The target is ribonuclease VapC from Bacteroidota.

Target sequence: MICLDTSVFIDYFRKKNKERTLLFQLADQRKTFLTTSITKFEVLRGATKAQQFFWETIFGRIEVLPFDDESANIAADIFQKLKSQNKLIGIPDLLIASVAIQHQLPLATLNTREFEKVNDLKLYSN

Starting antibody Fv, with heavy (HC) and light (LC) chains each numbered sequentially: VH: EVQLVESGGGLVKPGGSLKLSCAASGFKISNYSMSWVRQSPEKRLEWVATIMQGGGRKYYPDSVKGRFTISRDNAKNTLYLQMSSLRSDDTAIYYCTRGEEAFWDMDYWGQGTILTVSS VL: DIVVTQSPKFMSTSAGDRVSITCKARQDVFGFLNWYQQKPGQSPKLLIYRASSRHTGVPDRFTGSGSGTDFTLTISSVQSEDVADYFCQQAFSNRQTFGAGTKLELK

The predicted pose of the binder on its target:
């Protein structure tokens, strides 16, 4: 099982050459996909009607994990650690990382530079 | 080796019922989206049902919604299509297919089982 | 439903020729476009998945291309075993649809 962040879906949506996208390559490996409610929020808040059809299709097929009370505890811990190291990342990425850690899932992302700052997060390597 | 073997086809009168089975081997059906696709005597392909790998979500076209039910038994590694209120235009070869979770490319097809609906 | 229109309906060609089959969707299918081959007396087999990737064991003379609404299956050098019906499928909408098919014959 593998958790997909927002960048994976945006990359697929925007690229003309779909076979070069990470989502396409992961599908060839027959991985079971999950994503987070934070990703769902990020793509829906700015979606046009055409884009919303695409997102409804994706979220109808891929499980969306909630950000819950346990996620919040993990997110707060990550925030305090990164702040003390002067390595803060954006809040949406921090929340996504907390859900992946909570479920012991590797995260697939195109934003590896941001997420590799989170020590407890396993990044899926190609 | 991946195999899909359909069974349960036959001759049925209009309004009748029939249940198709698809025995899968070489993989676990619980890890894939599974579908039924039918081919008319005119060789037209029509998708008729999909069950998602989680088992809770099922999709049907309007032509069969309310009459056909897709289901599976993970312990037997078997896919089913329960059909009721059959019509003559349901006459077709019925194929069991395996699909990728997100993109629904159907990488394996069974040999098919024939349903004939006639008076 | 997203209608997909396949052309041509019939194609008669010589061995070694390059041929192309087109599939046009009424709206963007975001690369959820697959191609199937059905030889006489057989069930369909996946040829090209997700617009452009060859399925395992498919010869590299088969090429899928296109994006958005317009997709093409190309056979660079037709062989006798390529005599078949060819179908495209859009799988973007949950109510997936197939093209009407293209019959390829040799002269």
């Amino acid at each position: 099982m593998i958790c997909l962040d927002t960048s994976v879906f945006i990359d697929y949506f925007r690229k003309k050459n779909k076979e070069r996208t990470l989502l396409f390559q992961l599908a060839d490996q027959r991985k079971t996909f999950l994503t987070t409610s934070i990703t769902k929020f990020e793509v829906l808040r700015g979606a046009t009607k055409a884009q919303q059809f695409f997102w409804e299709t994706i979220f109808g097929r891929i499980e969306v994990l909630p950000f819950d009370d346990e996620s919040a505890n993990i997110a707060a811990d990550i925030f305090q650690k990164l702040k003390s190291q002067n390595k803060l990342i954006g809040i949406p990425d921090l929340l996504i990382a907390s859900v992946a850690i909570q479920h012991q899932l590797p995260l697939a992302t195109l934003n590896t530079r941001e997420f590799e700052k989170v020590n407890d997060l396993k990044l899926y390597s190609n | 080796e991946v195999q899909l073997v359909e069974s349960g086809g036959g001759l049925v009168k209009p309004g009748g019922s029939l249940k198709l089975s698809c025995a899968a081997s070489g993989f676990k059906i619980s890890n894939y989206s599974m579908s039924w696709v039918r081919q008319s005597p005119e060789k037209r392909l029509e998708w008729v049902a999909t069950i998602m790998q989680g088992g809770g979500r099922k999709y049907y076209p309007d032509s069969v919604k309310g009459r056909f039910t897709i289901s599976r038994d993970n312990a037997k590694n078997t896919l089913y299509l329960q059909m009721s209120s059959l019509r003559s235009d349901d006459t077709a070869i019925y194929y069991c297919t395996r699909g990728e979770e997100a993109f629904w490319d159907m990488d394996y097809w069974g040999q098919g089982t024939i349903l004939t609906v006639s008076s | 439903d997203i209608v997909v229109t396949q052309s041509p309906k019939f194609m008669s060609t010589s061995a070694g020729d390059r041929v192309s089959i087109t599939c046009k969707a009424r709206q963007d299918v975001f690369g959820f476009l697959n191609w199937y081959q059905q030889k006489p007396g057989q069930s369909p087999k996946l040829l090209i998945y997700r617009a452009s990737s060859r399925h395992t064991g498919v010869p590299d003379r088969f090429t899928g291309s296109g994006s958005g609404t317009d997709f093409t299956l190309t056979i660079s050098s037709v062989q006798s075993e390529d005599v078949a019906d060819y179908f495209c499928q859009q799988a973007f909408s949950n109510r997936q649809t197939f093209g009407a098919g293209t019959k390829l014959e040799l002269k």

All structures and outcomes here are computed predictions, and none comes from an experiment.

## Round 1

Problem: In CDR-L3, LC Ala91 and Phe92 both hydrogen-bond through their backbones to target Arg61, and Phe92 rests against target Phe53, Phe54 and Thr57. What does LC Ala91Ser + Phe92Ile do?

Solution: It gives a better predicted binder, and both replacements are kept. The Arg61 bonds survive, while Ile92 touches both phenylalanines and adds a backbone bond to Thr57. A branched side chain may let the loop sit closer, although some CDR-H2 contacts disappear and neither replacement is tested alone.

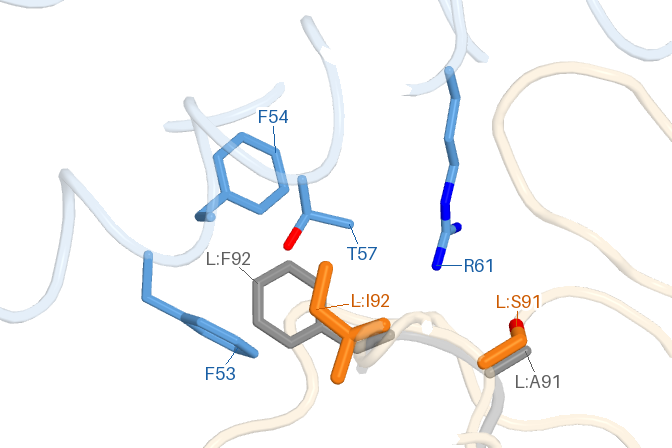
LC Ala91Ser + Phe92Ile beside target Phe53, Phe54, Thr57 and Arg61, with old side chains gray, new ones orange and target residues blue. In every panel, a dashed line is a polar contact in that particular model; the text follows the consensus of the predictions, so the two can differ.

## Round 2

Problem: HC Phe103 in CDR-H3 lies against target Tyr12, Leu23 and Ala27, while LC Ser93 only grazes target Phe53 and Arg61. How does HC Phe103Glu + LC Ser93Asp fare?

Solution: This is a much poorer predicted binder than the best design so far, with no reliable placement on the target. Putting a charge against a hydrophobic patch is probably costly, though Asp93 may contribute.

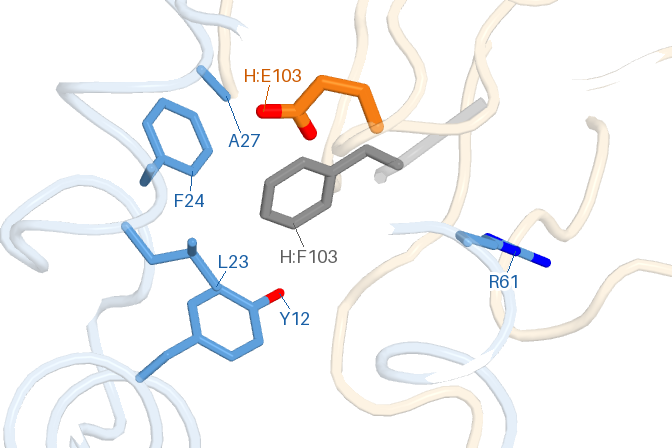
HC Phe103Glu, overlaid on the earlier pose, near target Tyr12, Leu23 and Ala27.

## Round 3

Problem: LC Phe30 in CDR-L1 touches target Phe13 and Phe54 and bonds through its backbone to target Tyr12. With HC Phe103 still on its hydrophobic patch, what follows from HC Phe103Asn + LC Phe30Trp?

Solution: A far poorer predicted binder results, and its pose is uncertain. Asparagine probably cannot replace the ring's nonpolar surface, and tryptophan may crowd its site. Both are dropped.

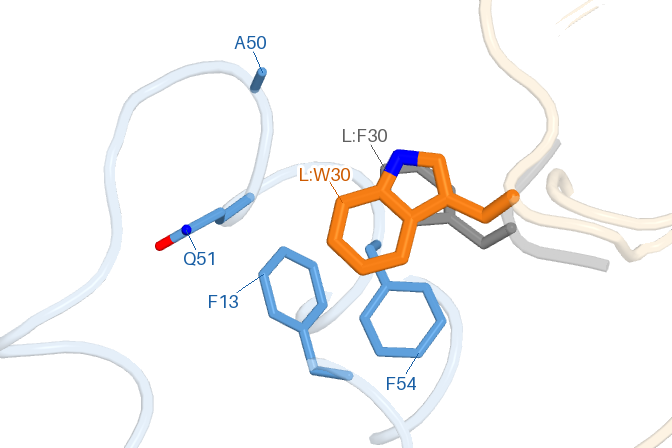
LC Phe30Trp, overlaid on the earlier pose, near target Phe13 and Phe54.

## Round 4

Problem: LC Phe32 in CDR-L1 meets target Tyr12, Phe54 and Ile58, and LC Asn94 in CDR-L3 hydrogen-bonds to target Arg61. What is the effect of LC Phe32Asn + Asn94Thr?

Solution: The pair makes a much poorer predicted binder that finds no dependable pose. It may sacrifice both aromatic packing and a well-placed hydrogen bond, but the two effects cannot be separated.

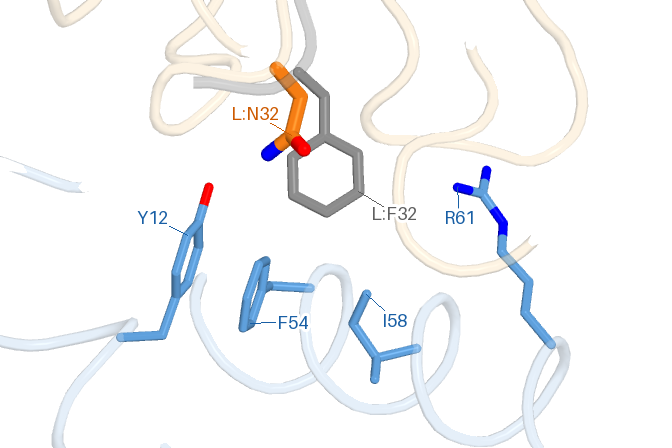
LC Phe32Asn, overlaid on the earlier pose, near target Tyr12, Phe54 and Ile58.

## Round 5

Problem: HC Glu100 in CDR-H3 touches target Ala27, framework LC Tyr49 contacts and hydrogen-bonds to target Asp28, and LC Ser53 in CDR-L2 brushes target Glu19 and Phe24. What about HC Glu100Ser + LC Tyr49Ala + LC Ser53Asp?

Solution: The variant is a comparable predicted binder and is not adopted. Ser100 and Ala49 make no lasting contact, and Asp53 sits near the like-charged Asp28. HC Gln53 gains a bond to the backbone of target Arg61, which may compensate, or the lost contacts may matter little.

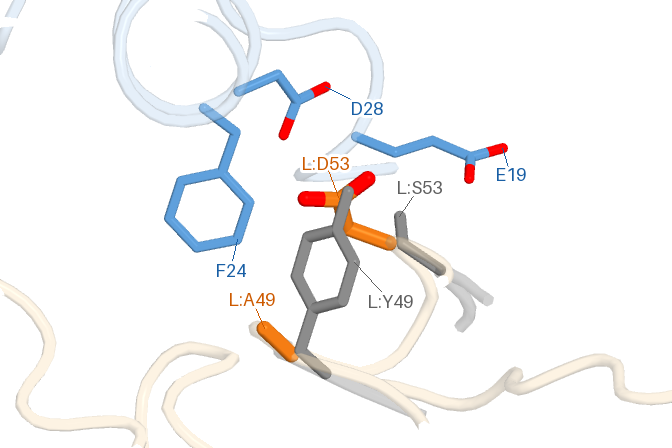
LC Tyr49Ala + Ser53Asp beside target Glu19, Phe24 and Asp28.

## Round 6

Problem: HC Arg57 in CDR-H2 hydrogen-bonds to the backbone of target Gly60, and LC Tyr49 to target Asp28. Where does HC Arg57Tyr + LC Tyr49Gln lead?

Solution: It leads to a far poorer predicted binder. Tyr57 has no stable contact, and Gln49 hardly reaches Asp28. Since Tyr49 was removed in round 5 without net harm, losing the long arginine's backbone bond is the likelier cause, though unproven.

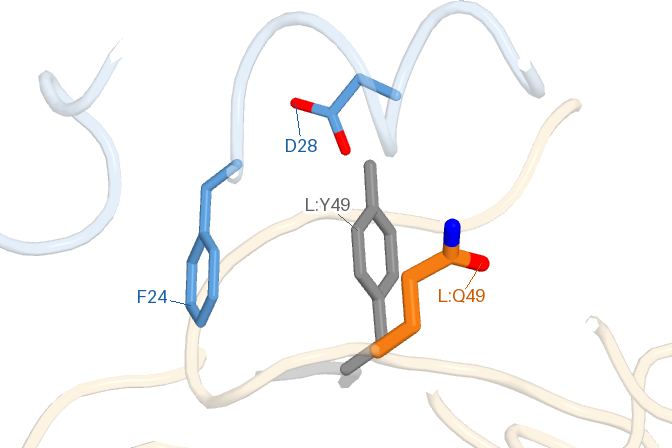
LC Tyr49Gln beside target Phe24 and Asp28.

## Round 7

Problem: HC Gly54 in CDR-H2 makes no persistent contact with the target. What happens with HC Gly54Val?

Solution: This single replacement yields a much poorer predicted binder with no trustworthy pose. Contacts do not explain it. The loop may need a backbone shape that glycine allows and valine resists.

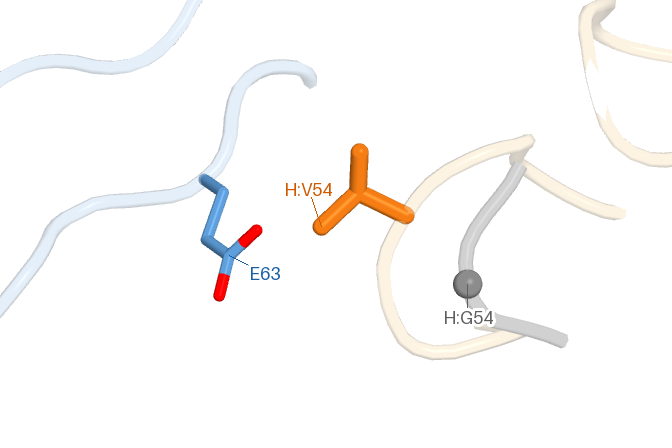
HC Gly54Val, overlaid on the earlier pose, near target Glu63.

## Round 8

Problem: LC Ser93 in CDR-L3 lies just within reach of target Phe53 and Arg61. How does LC Ser93Phe compare?

Solution: It is a far poorer predicted binder and cannot be placed with confidence. Its neighbors LC Ile92 and Asn94 both bond to Arg61, so a side chain larger than serine may disturb that arrangement.

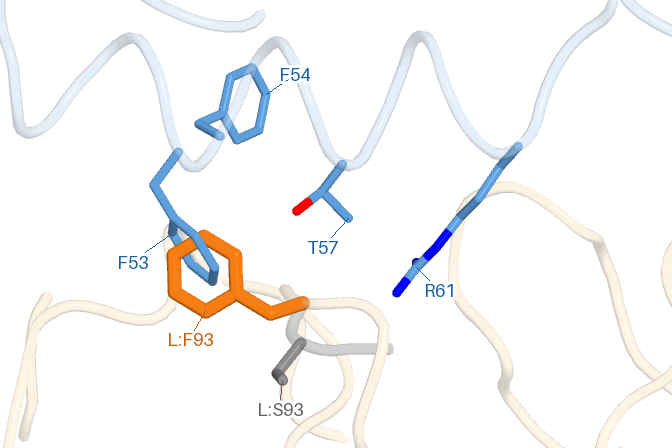
LC Ser93Phe, overlaid on the earlier pose, near target Phe53, Thr57 and Arg61.

## Round 9

Problem: HC Ala102 touches target Phe33 and Ile62 and makes a backbone bond to target Arg61. Next to it, HC Phe103 covers target Tyr12, Leu23 and Ala27. What comes of HC Ala102Ser + Phe103Val?

Solution: Out comes a much poorer predicted binder whose pose is unresolved. Serine brings a hydroxyl into nonpolar surroundings, and valine, although hydrophobic, may be too short to span the phenylalanine's patch.

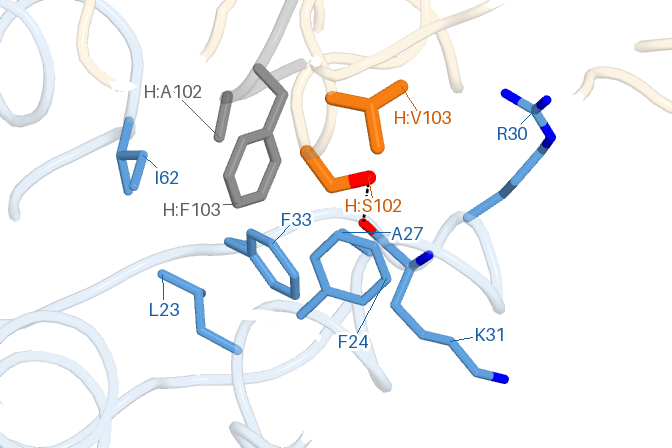
HC Ala102Ser + Phe103Val beside target Leu23, Ala27, Phe33 and Ile62.

## Round 10

Problem: HC Glu101 in CDR-H3 leans on target Phe33 and hydrogen-bonds to its backbone. What does HC Glu101Gln change?

Solution: The design becomes a much better predicted binder, and Gln101 is carried forward. The contacts stay the same, so they do not explain the gain. A neutral amide is plausibly cheaper to bury than a carboxylate, and it can donate hydrogen bonds as well as accept them.

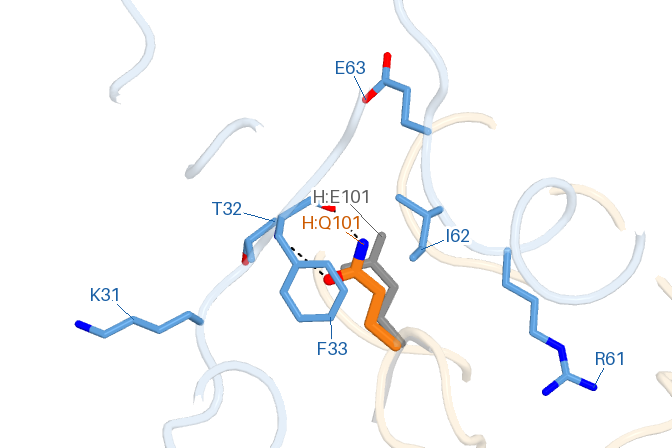
HC Glu101Gln beside target Thr32, Phe33, Arg61 and Glu63.

## Round 11

Problem: LC Ile92 now touches target Phe53, Phe54 and Thr57, with backbone bonds to target Thr57 and Arg61. How does LC Ile92Val perform?

Solution: Valine gives a poorer predicted binder, so isoleucine stays. Both backbone bonds remain, but packing is reduced to Phe53 alone. Isoleucine's extra carbon seems to help fill this site.

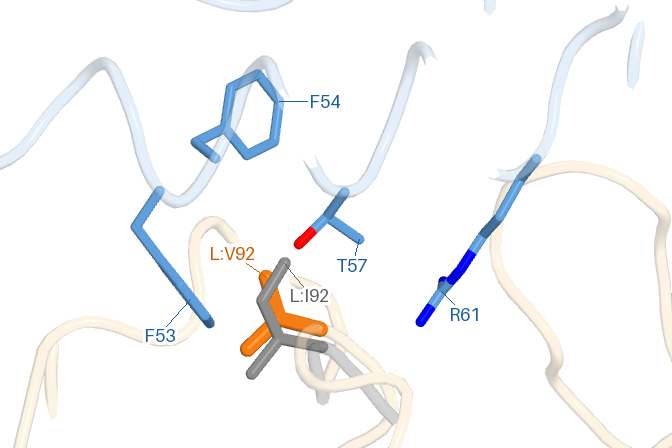
LC Ile92Val beside target Phe53, Phe54, Thr57 and Arg61.

## Round 12

Problem: HC Tyr32 in CDR-H1 skims target Arg30, HC Gly99 in CDR-H3 has no regular contact, and HC Ala102 meets target Phe33, Ile62 and Arg61. What does HC Tyr32Phe + Gly99Ala + Ala102Ile bring?

Solution: Together they make a better predicted binder, which becomes the best design so far. Ile102 keeps alanine's contacts and also reaches target Leu23. Phe32 settles against Arg30, HC Asp105 gains a salt bridge to it, and Ala99 still makes no steady contact. Fuller hydrophobic packing may help, but no single replacement can be credited.

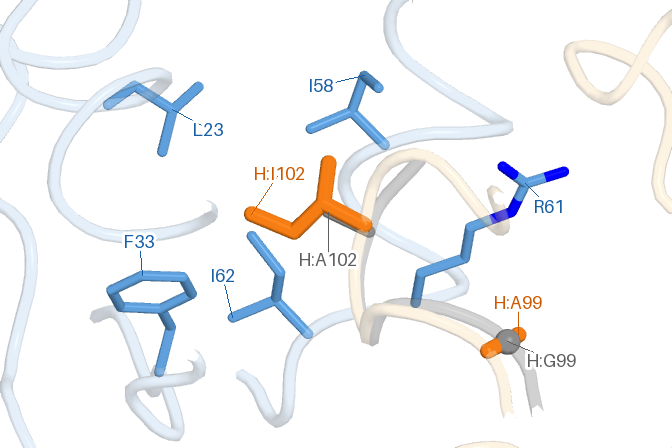
HC Gly99Ala + Ala102Ile with target Leu23, Phe33, Arg61 and Ile62.

## Round 13

Problem: HC Glu100 rests on target Ala27 and Arg30, HC Phe103 on target Tyr12, Leu23 and Ala27, and LC Ser93 lightly meets target Phe53 and Arg61. How does HC Glu100Arg + HC Phe103Gln + LC Ser93Asn turn out?

Solution: The trio is a far poorer predicted binder. Gln103 retains only Ala27, and Asn93 adds nothing. Arg100 bonds to the backbone of target Asp28 but puts positive charge beside Arg30, whose salt bridge with HC Asp105 disappears. Lost packing and repulsion probably both count.

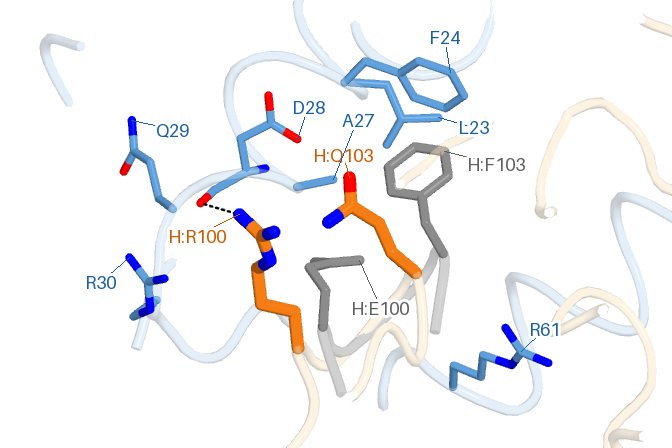
HC Glu100Arg + Phe103Gln beside target Leu23, Ala27, Asp28 and Arg30.

## Round 14

Problem: HC Ile102 sits among target Leu23, Phe33 and Ile62, HC Asp107 forms a salt bridge with target Arg30, and LC Ser53 now hydrogen-bonds to target Glu19. What results from HC Ile102Ser + HC Asp107Glu + LC Ser53Ala?

Solution: A much poorer predicted binder emerges. Ser102 makes only glancing contacts, Glu107 loses the salt bridge despite keeping the charge, and Ala53 loses the hydrogen bond. Emptying the hydrophobic pocket is a likely cause, though all three may contribute.

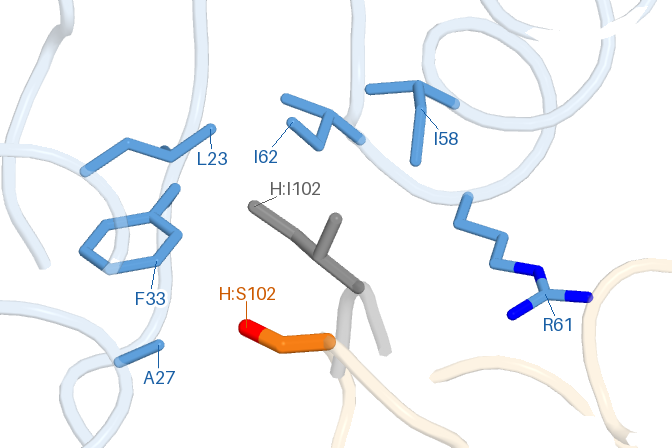
HC Ile102Ser beside target Leu23, Phe33, Arg61 and Ile62.

## Round 15

Problem: HC Gln53 in CDR-H2 has only faint contact with target Thr32 and Phe33. What does HC Gln53Asn do?

Solution: It is an essentially unchanged predicted binder, and Gln53 stays. Asn53 just brushes target Thr32 and Arg61, suggesting that neither amide contributes much here.

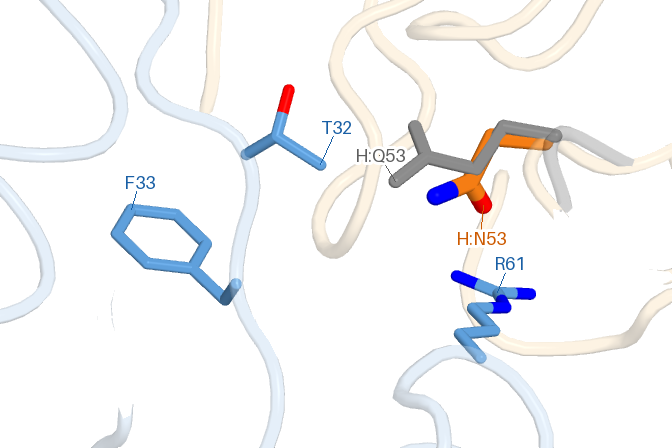
HC Gln53Asn beside target Thr32, Phe33 and Arg61.

## Round 16

Problem: HC Ile102 contacts target Leu23, Phe33 and Ile62, and its backbone bonds to target Arg61. How does HC Ile102Glu fare?

Solution: Glutamate makes this a far poorer predicted binder. It keeps all these contacts except Leu23, while HC Phe32 slips off target Arg30 and CDR-L1 gains some contacts. Burying a charge among hydrocarbons probably outweighs whatever packing remains.

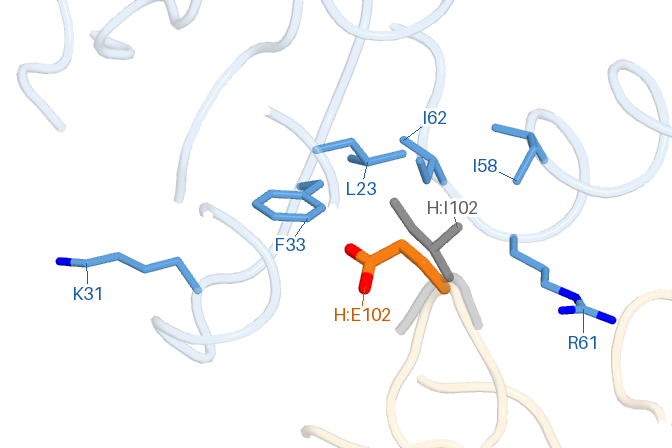
HC Ile102Glu beside target Leu23, Phe33, Arg61 and Ile62.

## Round 17

Problem: HC Ile102 occupies the pocket of target Leu23, Phe33 and Ile62, and HC Trp104 lies against target Arg61. What is the outcome of HC Ile102Trp + Trp104Glu?

Solution: The result is a poorer predicted binder, and neither replacement is kept. Trp102 additionally reaches target Phe9, Tyr12 and Ile58, and Glu104 still touches Arg61. However, HC Phe103 loses target Leu23, and HC Gln101 loses a bond to the Arg61 backbone. The larger ring may displace its neighbors, or Trp104's broad face may be missed.

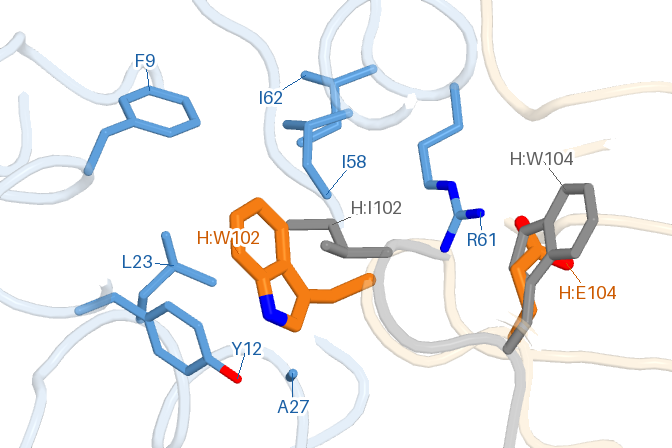
HC Ile102Trp + Trp104Glu with target Phe9, Tyr12, Leu23, Ile58 and Arg61.

## What the predictions favor

The best design overall comes from round 12. It carries HC Tyr32Phe + Gly99Ala + Glu101Gln + Ala102Ile and LC Ala91Ser + Phe92Ile, and it is a much better predicted binder than the starting design, with a confidently modelled interface.

Final sequence: VH: EVQLVESGGGLVKPGGSLKLSCAASGFKISNFSMSWVRQSPEKRLEWVATIMQGGGRKYYPDSVKGRFTISRDNAKNTLYLQMSSLRSDDTAIYYCTRAEQIFWDMDYWGQGTILTVSS VL: DIVVTQSPKFMSTSAGDRVSITCKARQDVFGFLNWYQQKPGQSPKLLIYRASSRHTGVPDRFTGSGSGTDFTLTISSVQSEDVADYFCQQSISNRQTFGAGTKLELK

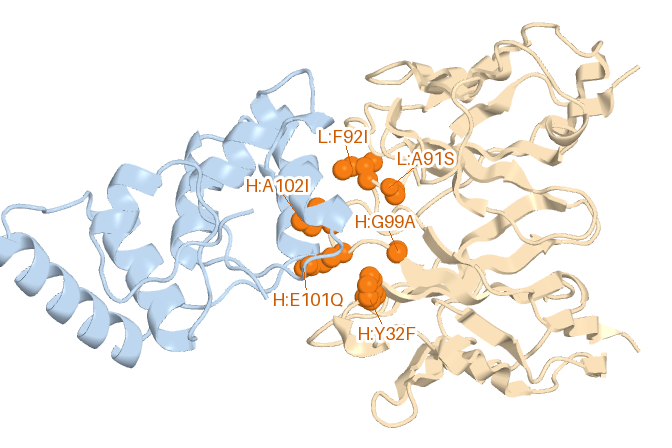
The final complex, with the target pale blue, the binder pale orange and side chains that differ from the start as orange spheres.

The predictions favor a CDR-H3 with neutral glutamine at HC 101 against the target Phe33 backbone, a medium-sized hydrophobic residue such as isoleucine at HC 102 among target Leu23, Phe33 and Ile62, and phenylalanine at HC 103 over target Tyr12, Leu23 and Ala27. Every variant lacking Phe103 is a far poorer predicted binder, although each has other replacements too. On the target's Phe53 and Phe54 helix, isoleucine is preferred to valine at LC 92, with LC Phe30 and Phe32 alongside.

Around these hydrophobic contacts, the favored design holds target Arg61 with backbone bonds from HC 102, LC 91 and LC 92, a hydrogen bond from LC Asn94 and packing from HC Trp104. HC Asp105 and Asp107 pair with target Arg30, and HC Arg57 reaches the target Gly60 backbone.

The predictions argue against polar or charged side chains at HC 102 and 103, bulk in place of HC Gly54 or LC Ser93 and, less certainly, added positive charge near target Arg30.